Reshaping a minibinder against single-stranded DNA-binding protein

The binder covered a face of beta strands and adjoining loops on the SSB domain of Thermus aquaticus single-stranded DNA-binding protein, where hydrophobic side chains lay beside acidic ones.

Target sequence: LNQVFLIGTLTARPDMRYTPGGLAILDLNLAGQDAFTDESGQEREVPWYHRVRLLGRQAEMWGDLLEKGQLIFVEGRLEYRQWEKDGEKKSEVQVRAEFIDPLE

Starting binder, 68 residues: SVEEFENALRTFARSLVAVLKKNPGDKERALKELGEVLEAAKEEYGDDPVLWGNMKAIYREAVKVAER

On the binder's first helix, Val2, Phe5 and Glu6 met the target's N-terminus, Leu9, Ala13 and Val17 covered the patch around target Phe5 and Phe73, and Arg10, Arg14 and Lys21 formed salt bridges. The third helix added Ile58 and Val65, with Arg68 just beyond. All structures and binding effects here were computed, and none was tested by experiment. Each variant carried substitutions in the incumbent, the best binder so far.

1. Arginine in place of Glu3, Pro24 and Glu67, with valine in place of Phe12, left predicted binding about unchanged. Only Arg24 reached the target, hydrogen bonding to the backbone of Pro102 and Leu103, while binder Val65 lost touch with Leu103. The starting design remained the incumbent.

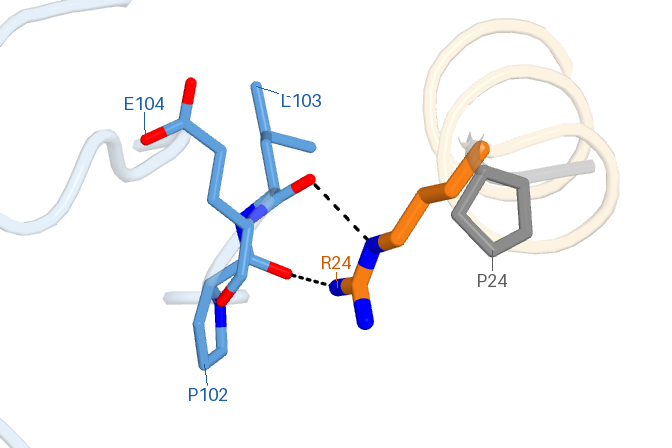
Arginine (orange) in place of Pro24 (gray), with target Pro102, Leu103 and Glu104 (blue). Dashes in these pictures mark polar contacts in a single prediction; the discussion ignores those that don't recur across predictions.

2. Threonine in place of Glu6 and Leu9, lysine in place of Arg10 and methionine in place of Lys21 were expected to reduce affinity. The binder could not be placed reliably. Disturbing Leu9's packing on target Phe5 or Lys21's salt bridge to target Asp101 may have contributed.

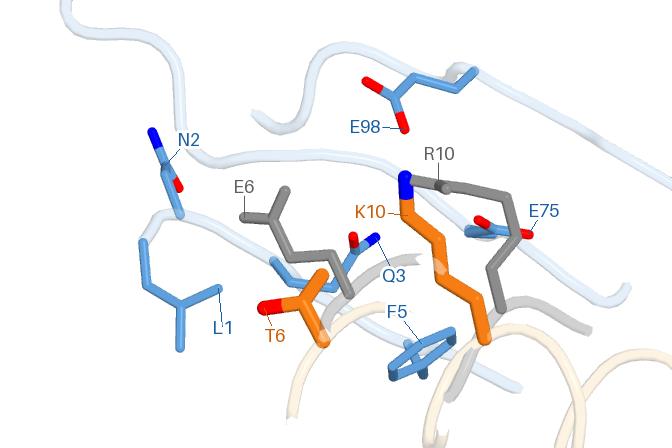
Lysine in place of Arg10 and threonine in place of Glu6, with target Gln3, Glu75 and Glu98.

3. With glutamate in place of Lys56, predicted binding was essentially unchanged. Neither side chain engaged the target, which probably made the charge reversal tolerable, although binder Arg10 lost its bridge to target Glu98.

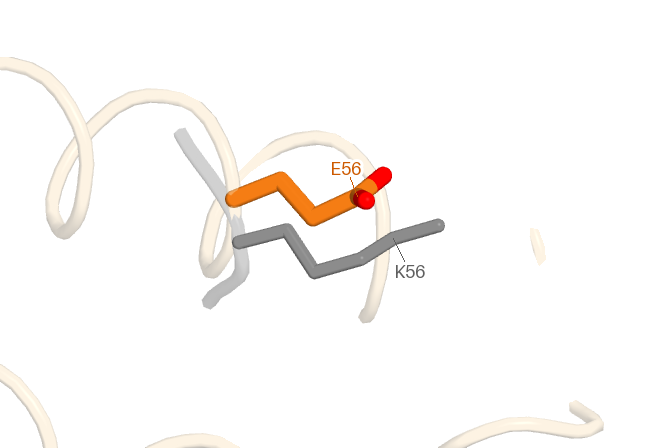
Glutamate in place of Lys56, with no target residue nearby.

4. Glutamine in place of Phe5, arginine in place of Lys32 and Glu67, and glutamate in place of Arg60 were neutral by the score. Binder Phe5 had rested on target Leu1, which glutamine only grazed. The other substitutions made no lasting contact.

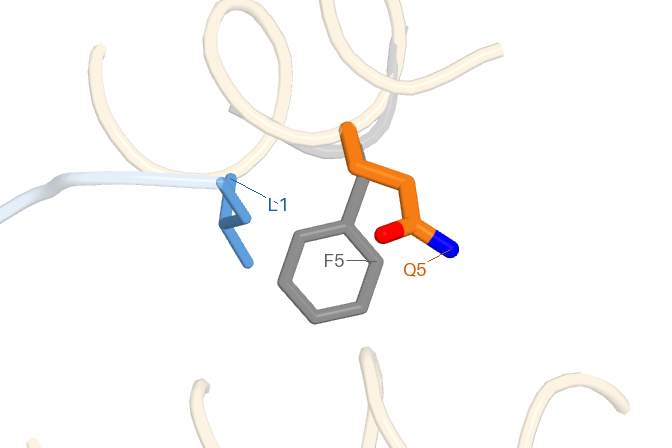
Glutamine in place of Phe5, with target Leu1.

5. A variant with arginine in place of Glu3 and Glu43, alanine in place of Phe5 and valine in place of Leu20 was expected to be a weaker binder. Its placement was uncertain. Of the replaced residues, only Phe5 had contacted the target, but the others could have affected the binder's own fold.

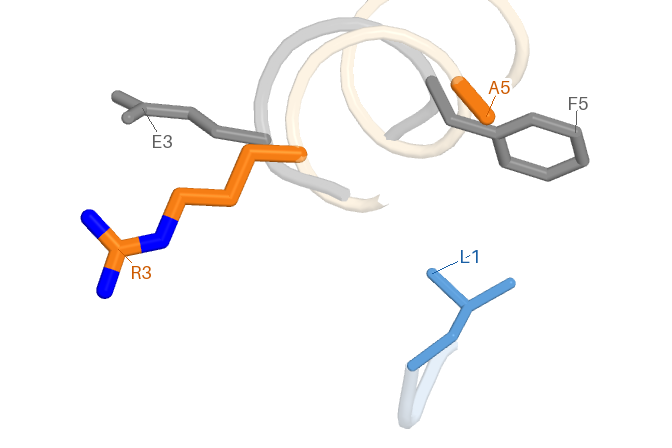
Alanine in place of Phe5 and arginine in place of Glu3, with target Leu1.

6. Leucine in place of Val2 made little difference to predicted binding. Valine had packed against target Leu1, whereas the longer leucine merely brushed it.

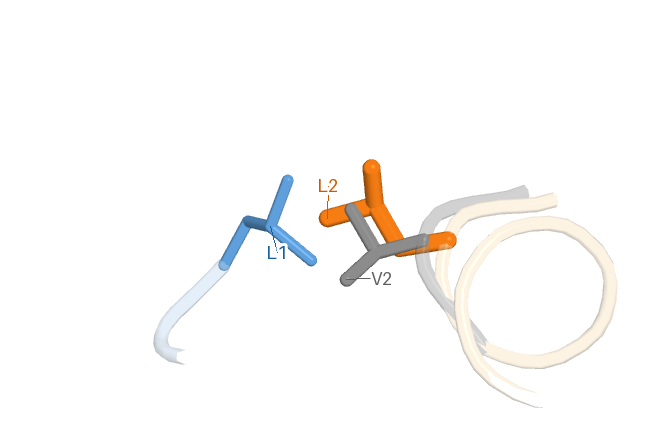
Leucine in place of Val2, with target Leu1.

7. Aspartate in place of Val2 was expected to enhance affinity, and this variant became the incumbent. Aspartate kept the packing against target Leu1 and added a hydrogen bond to its backbone. Neither valine nor leucine has a side chain able to do that, which plausibly explained the gain.

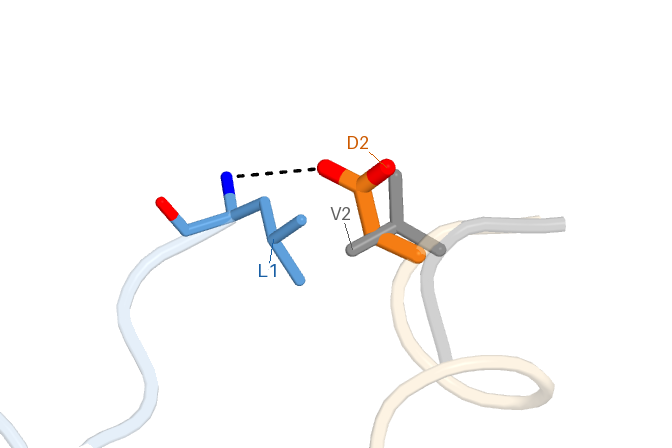
Aspartate in place of Val2, with target Leu1.

8. Predicted binding was reduced by lysine in place of Arg10. Arginine's broad guanidinium group had bridged target Glu75 and Glu98. Lysine lay against target Gln3, Phe5 and Glu75 but paired its charge only with Glu98. Binder Asp2 also let go of target Leu1, and either loss may have mattered.

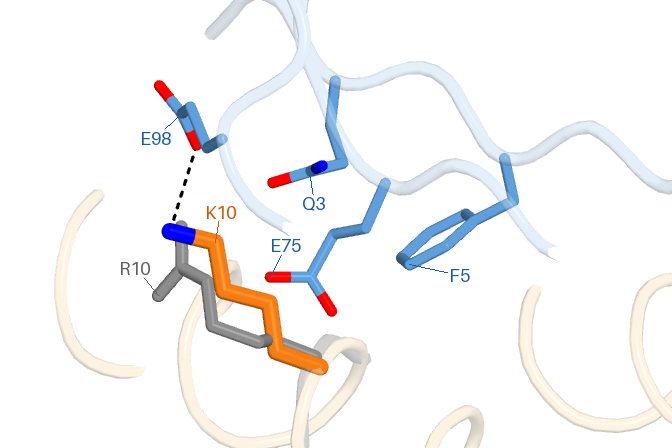
Lysine in place of Arg10, with target Gln3, Phe5, Glu75 and Glu98.

9. Phenylalanine in place of Trp52 was about level with the incumbent by the score and was not kept. Neither ring at this third-helix position made sustained contact with the target.

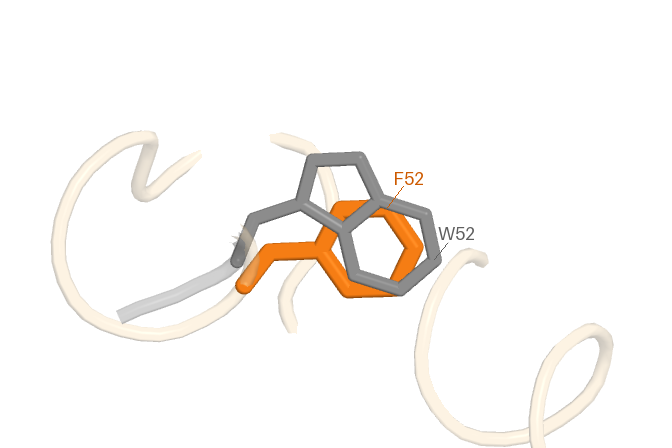
Phenylalanine in place of Trp52, with no target residue nearby.

10. With valine in place of Glu6 and phenylalanine in place of Leu9, Arg10 and Arg68, the modelled interface deteriorated sharply. No dependable binding arrangement emerged. The nonpolar replacements could not reproduce the side-chain hydrogen bond to target Asn2 or the salt bridges to target Glu75, Glu98 and Glu104, a likely part of the cost.

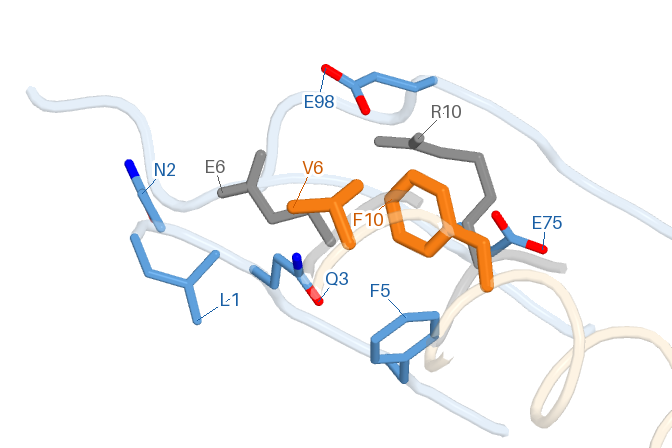
Phenylalanine in place of Arg10 and valine in place of Glu6, with target Asn2, Glu75 and Glu98.

11. Glutamine in place of Glu6, lysine in place of Arg10, methionine in place of Leu20 and phenylalanine in place of Ala62 greatly improved predicted binding, and all were carried forward. Phe62 reached target Ile7, Phe73 and Leu103, where alanine had made no steady contact, and Met20 grazed Leu103. Gln6 hydrogen bonded to target Gln3, giving up the bond to Asn2, while Lys10 bridged target Glu98. Covering more hydrophobic surface was a plausible cause, since Lys10 alone had been unfavorable, but the contributions were not separated.

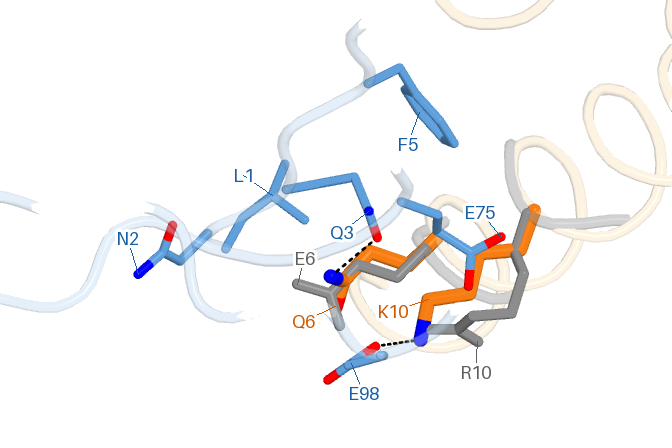
Lysine in place of Arg10 and glutamine in place of Glu6, with target Gln3, Glu75 and Glu98.

12. Glutamate in place of Gln6, arginine in place of Lys10 and Pro24, and tyrosine in place of Lys42 left predicted binding much the same, so the incumbent stayed. Glu6 regained the backbone of target Asn2, Arg10 bridged target Glu75, Arg24 bonded to the backbone of target Pro102, and Tyr42 stayed clear. Tolerance of the reversions suggested that the preceding gain lay mainly with Met20 and Phe62.

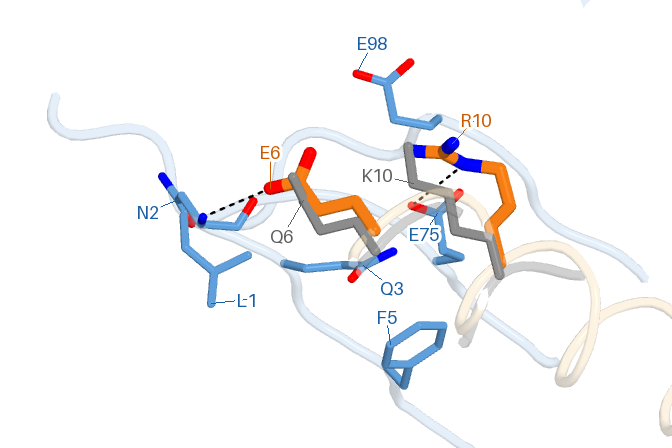
Glutamate in place of Gln6 and arginine in place of Lys10, with target Asn2, Gln3 and Glu75.

13. A variant with glutamate in place of Gln6 and Asp47, arginine in place of Lys10 and methionine in place of Phe62 was comparable by the score and was not adopted. Glu6 and Arg10 behaved as in the previous variant, and Glu47 lay off the interface. Met62 still touched target Ile7 and Leu103, though not Phe73, suggesting that a large hydrophobic side chain could serve without a ring.

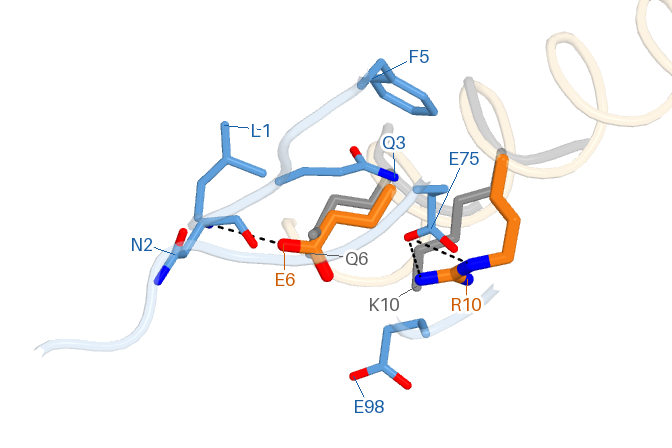
Glutamate in place of Gln6 and arginine in place of Lys10, with target Gln3, Glu75 and Glu98.

14. With tryptophan in place of Ala13, the modelled interface improved, giving a new incumbent. Alanine had touched target Phe5 and Phe73, and the indole ring extended that coverage to Ile7 and Glu75. Binder Met20 settled against target Phe73 and Leu103, and binder Arg14 gained a bridge to target Glu98. Fuller packing across the strands apparently outweighed the withdrawal of binder Val17, Phe62 and Val65 from Leu103.

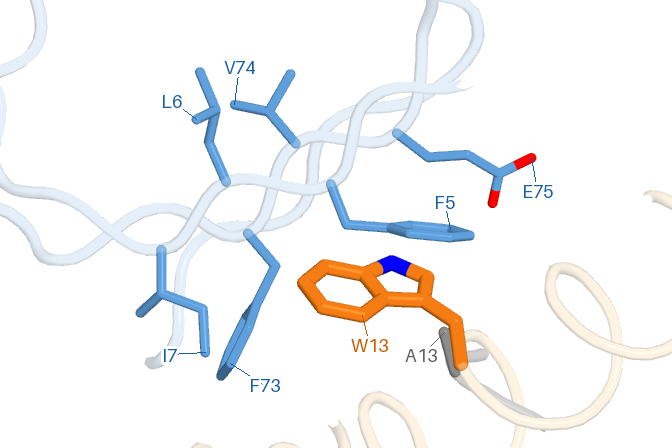
Tryptophan in place of Ala13, with target Phe5, Ile7, Phe73 and Glu75.

15. Valine in place of Asp2, glutamate in place of Gln6, arginine in place of Lys10 and alanine in place of Trp13 were expected to reduce affinity. Alanine no longer reached target Ile7 or Glu75, and the contacts just gained by Met20 and Arg14 vanished. Because the reversions at positions 6 and 10 had been tolerated before, losing Trp13, Asp2 or both was the likelier cause.

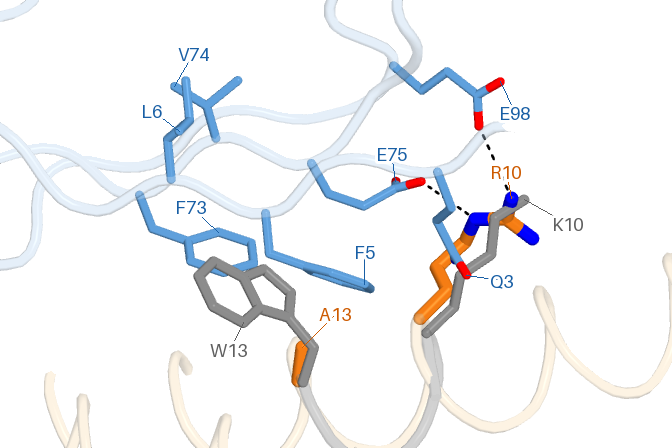
Arginine in place of Lys10 and alanine in place of Trp13, with target Phe5, Phe73, Glu75 and Glu98.

16. Tyrosine in place of Val65 was inferior by the score. It touched target Ile7 and Leu71, just as valine had. Elsewhere some contacts formed, but binder Phe5, Lys10 and Arg14 lost interactions with target Leu1, Glu75 and Glu98, respectively. The bulkier ring may have shifted the binder.

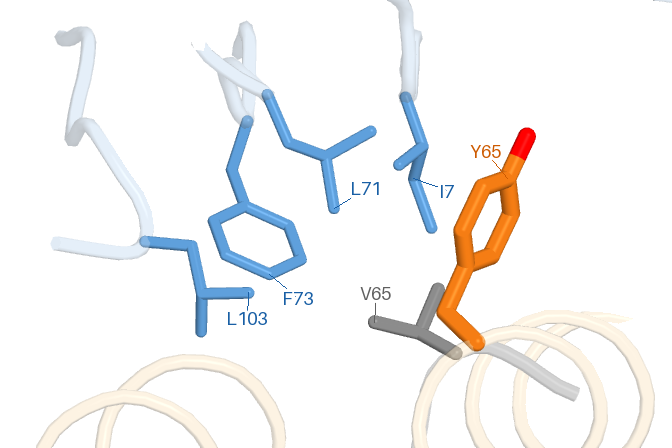
Tyrosine in place of Val65, with target Ile7, Leu71, Phe73 and Leu103.

17. A variant with leucine in place of Lys10, phenylalanine in place of Trp13 and Val65, and arginine in place of Lys21 was expected to be a far weaker binder. The complex was too uncertain to reveal new contacts. Removing the charge facing target Glu98, shrinking the ring at position 13 and enlarging position 65 could each have contributed.

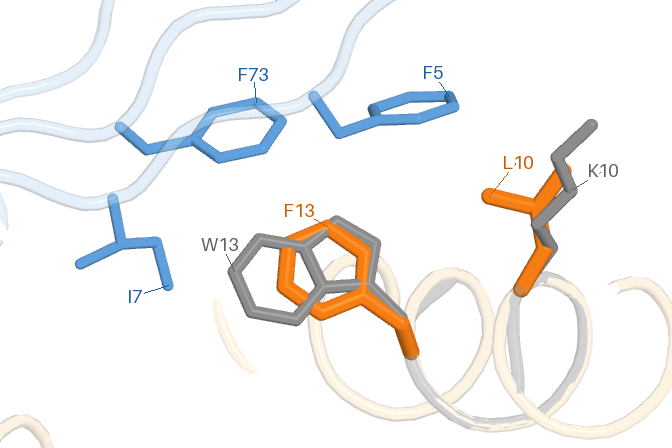
Phenylalanine in place of Trp13 and leucine in place of Lys10, with the old binder overlaid on the new pose beside target Phe5, Ile7 and Phe73.

18. Tryptophan in place of Phe5 slightly reduced predicted binding. Either ring rested on target Leu1, so the extra size reached nothing new. Binder Lys10 lost its packing on target Glu75, and Lys21 its hydrogen bond to the backbone of target Pro102, perhaps explaining the small decline.

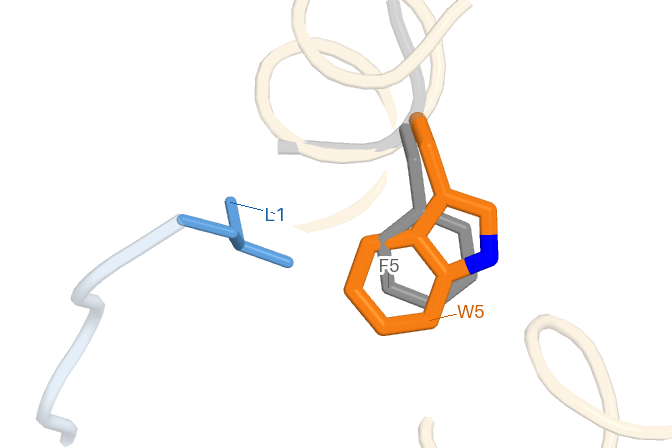
Tryptophan in place of Phe5, with target Leu1.

The best design was variant 14, far superior to the start by the score and with a confidently modelled interface. It carried Asp2, Gln6, Lys10, Trp13, Met20 and Phe62.

Final sequence: SDEEFQNALKTFWRSLVAVMKKNPGDKERALKELGEVLEAAKEEYGDDPVLWGNMKAIYREFVKVAER

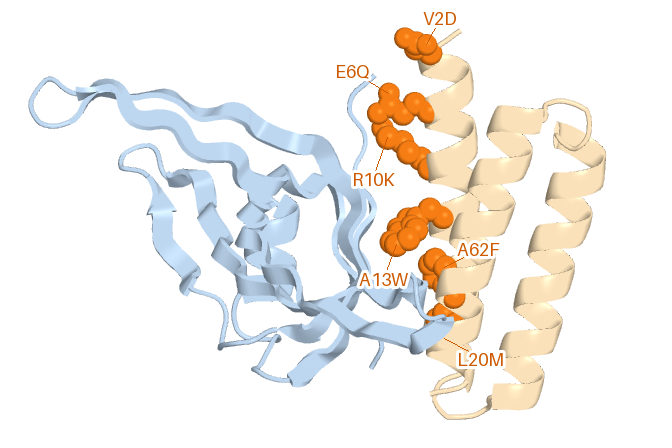
The final complex, with the target pale blue, the binder pale orange and side chains that differ from the start as orange spheres.

The predictions favored a binder that covered target Phe5, Ile7, Phe73 and Leu103 with large hydrophobic side chains: tryptophan at position 13, and methionine at 20 alongside phenylalanine or perhaps methionine at 62. Around these, the favored designs kept Leu9, Val17 and Ile58, with positive charges at 10, 14 and 21 facing target Glu75, Glu98 and Asp101. At the target's N-terminus, they had glutamine or glutamate at binder position 6 and aspartate at 2, although the aspartate's hydrogen bond did not persist in the final model. The predictions argued against larger rings at binder positions 5 and 65, and against combinations that replaced salt-bridging residues with nonpolar ones. Substitutions that remained outside the interface offered no evident gain.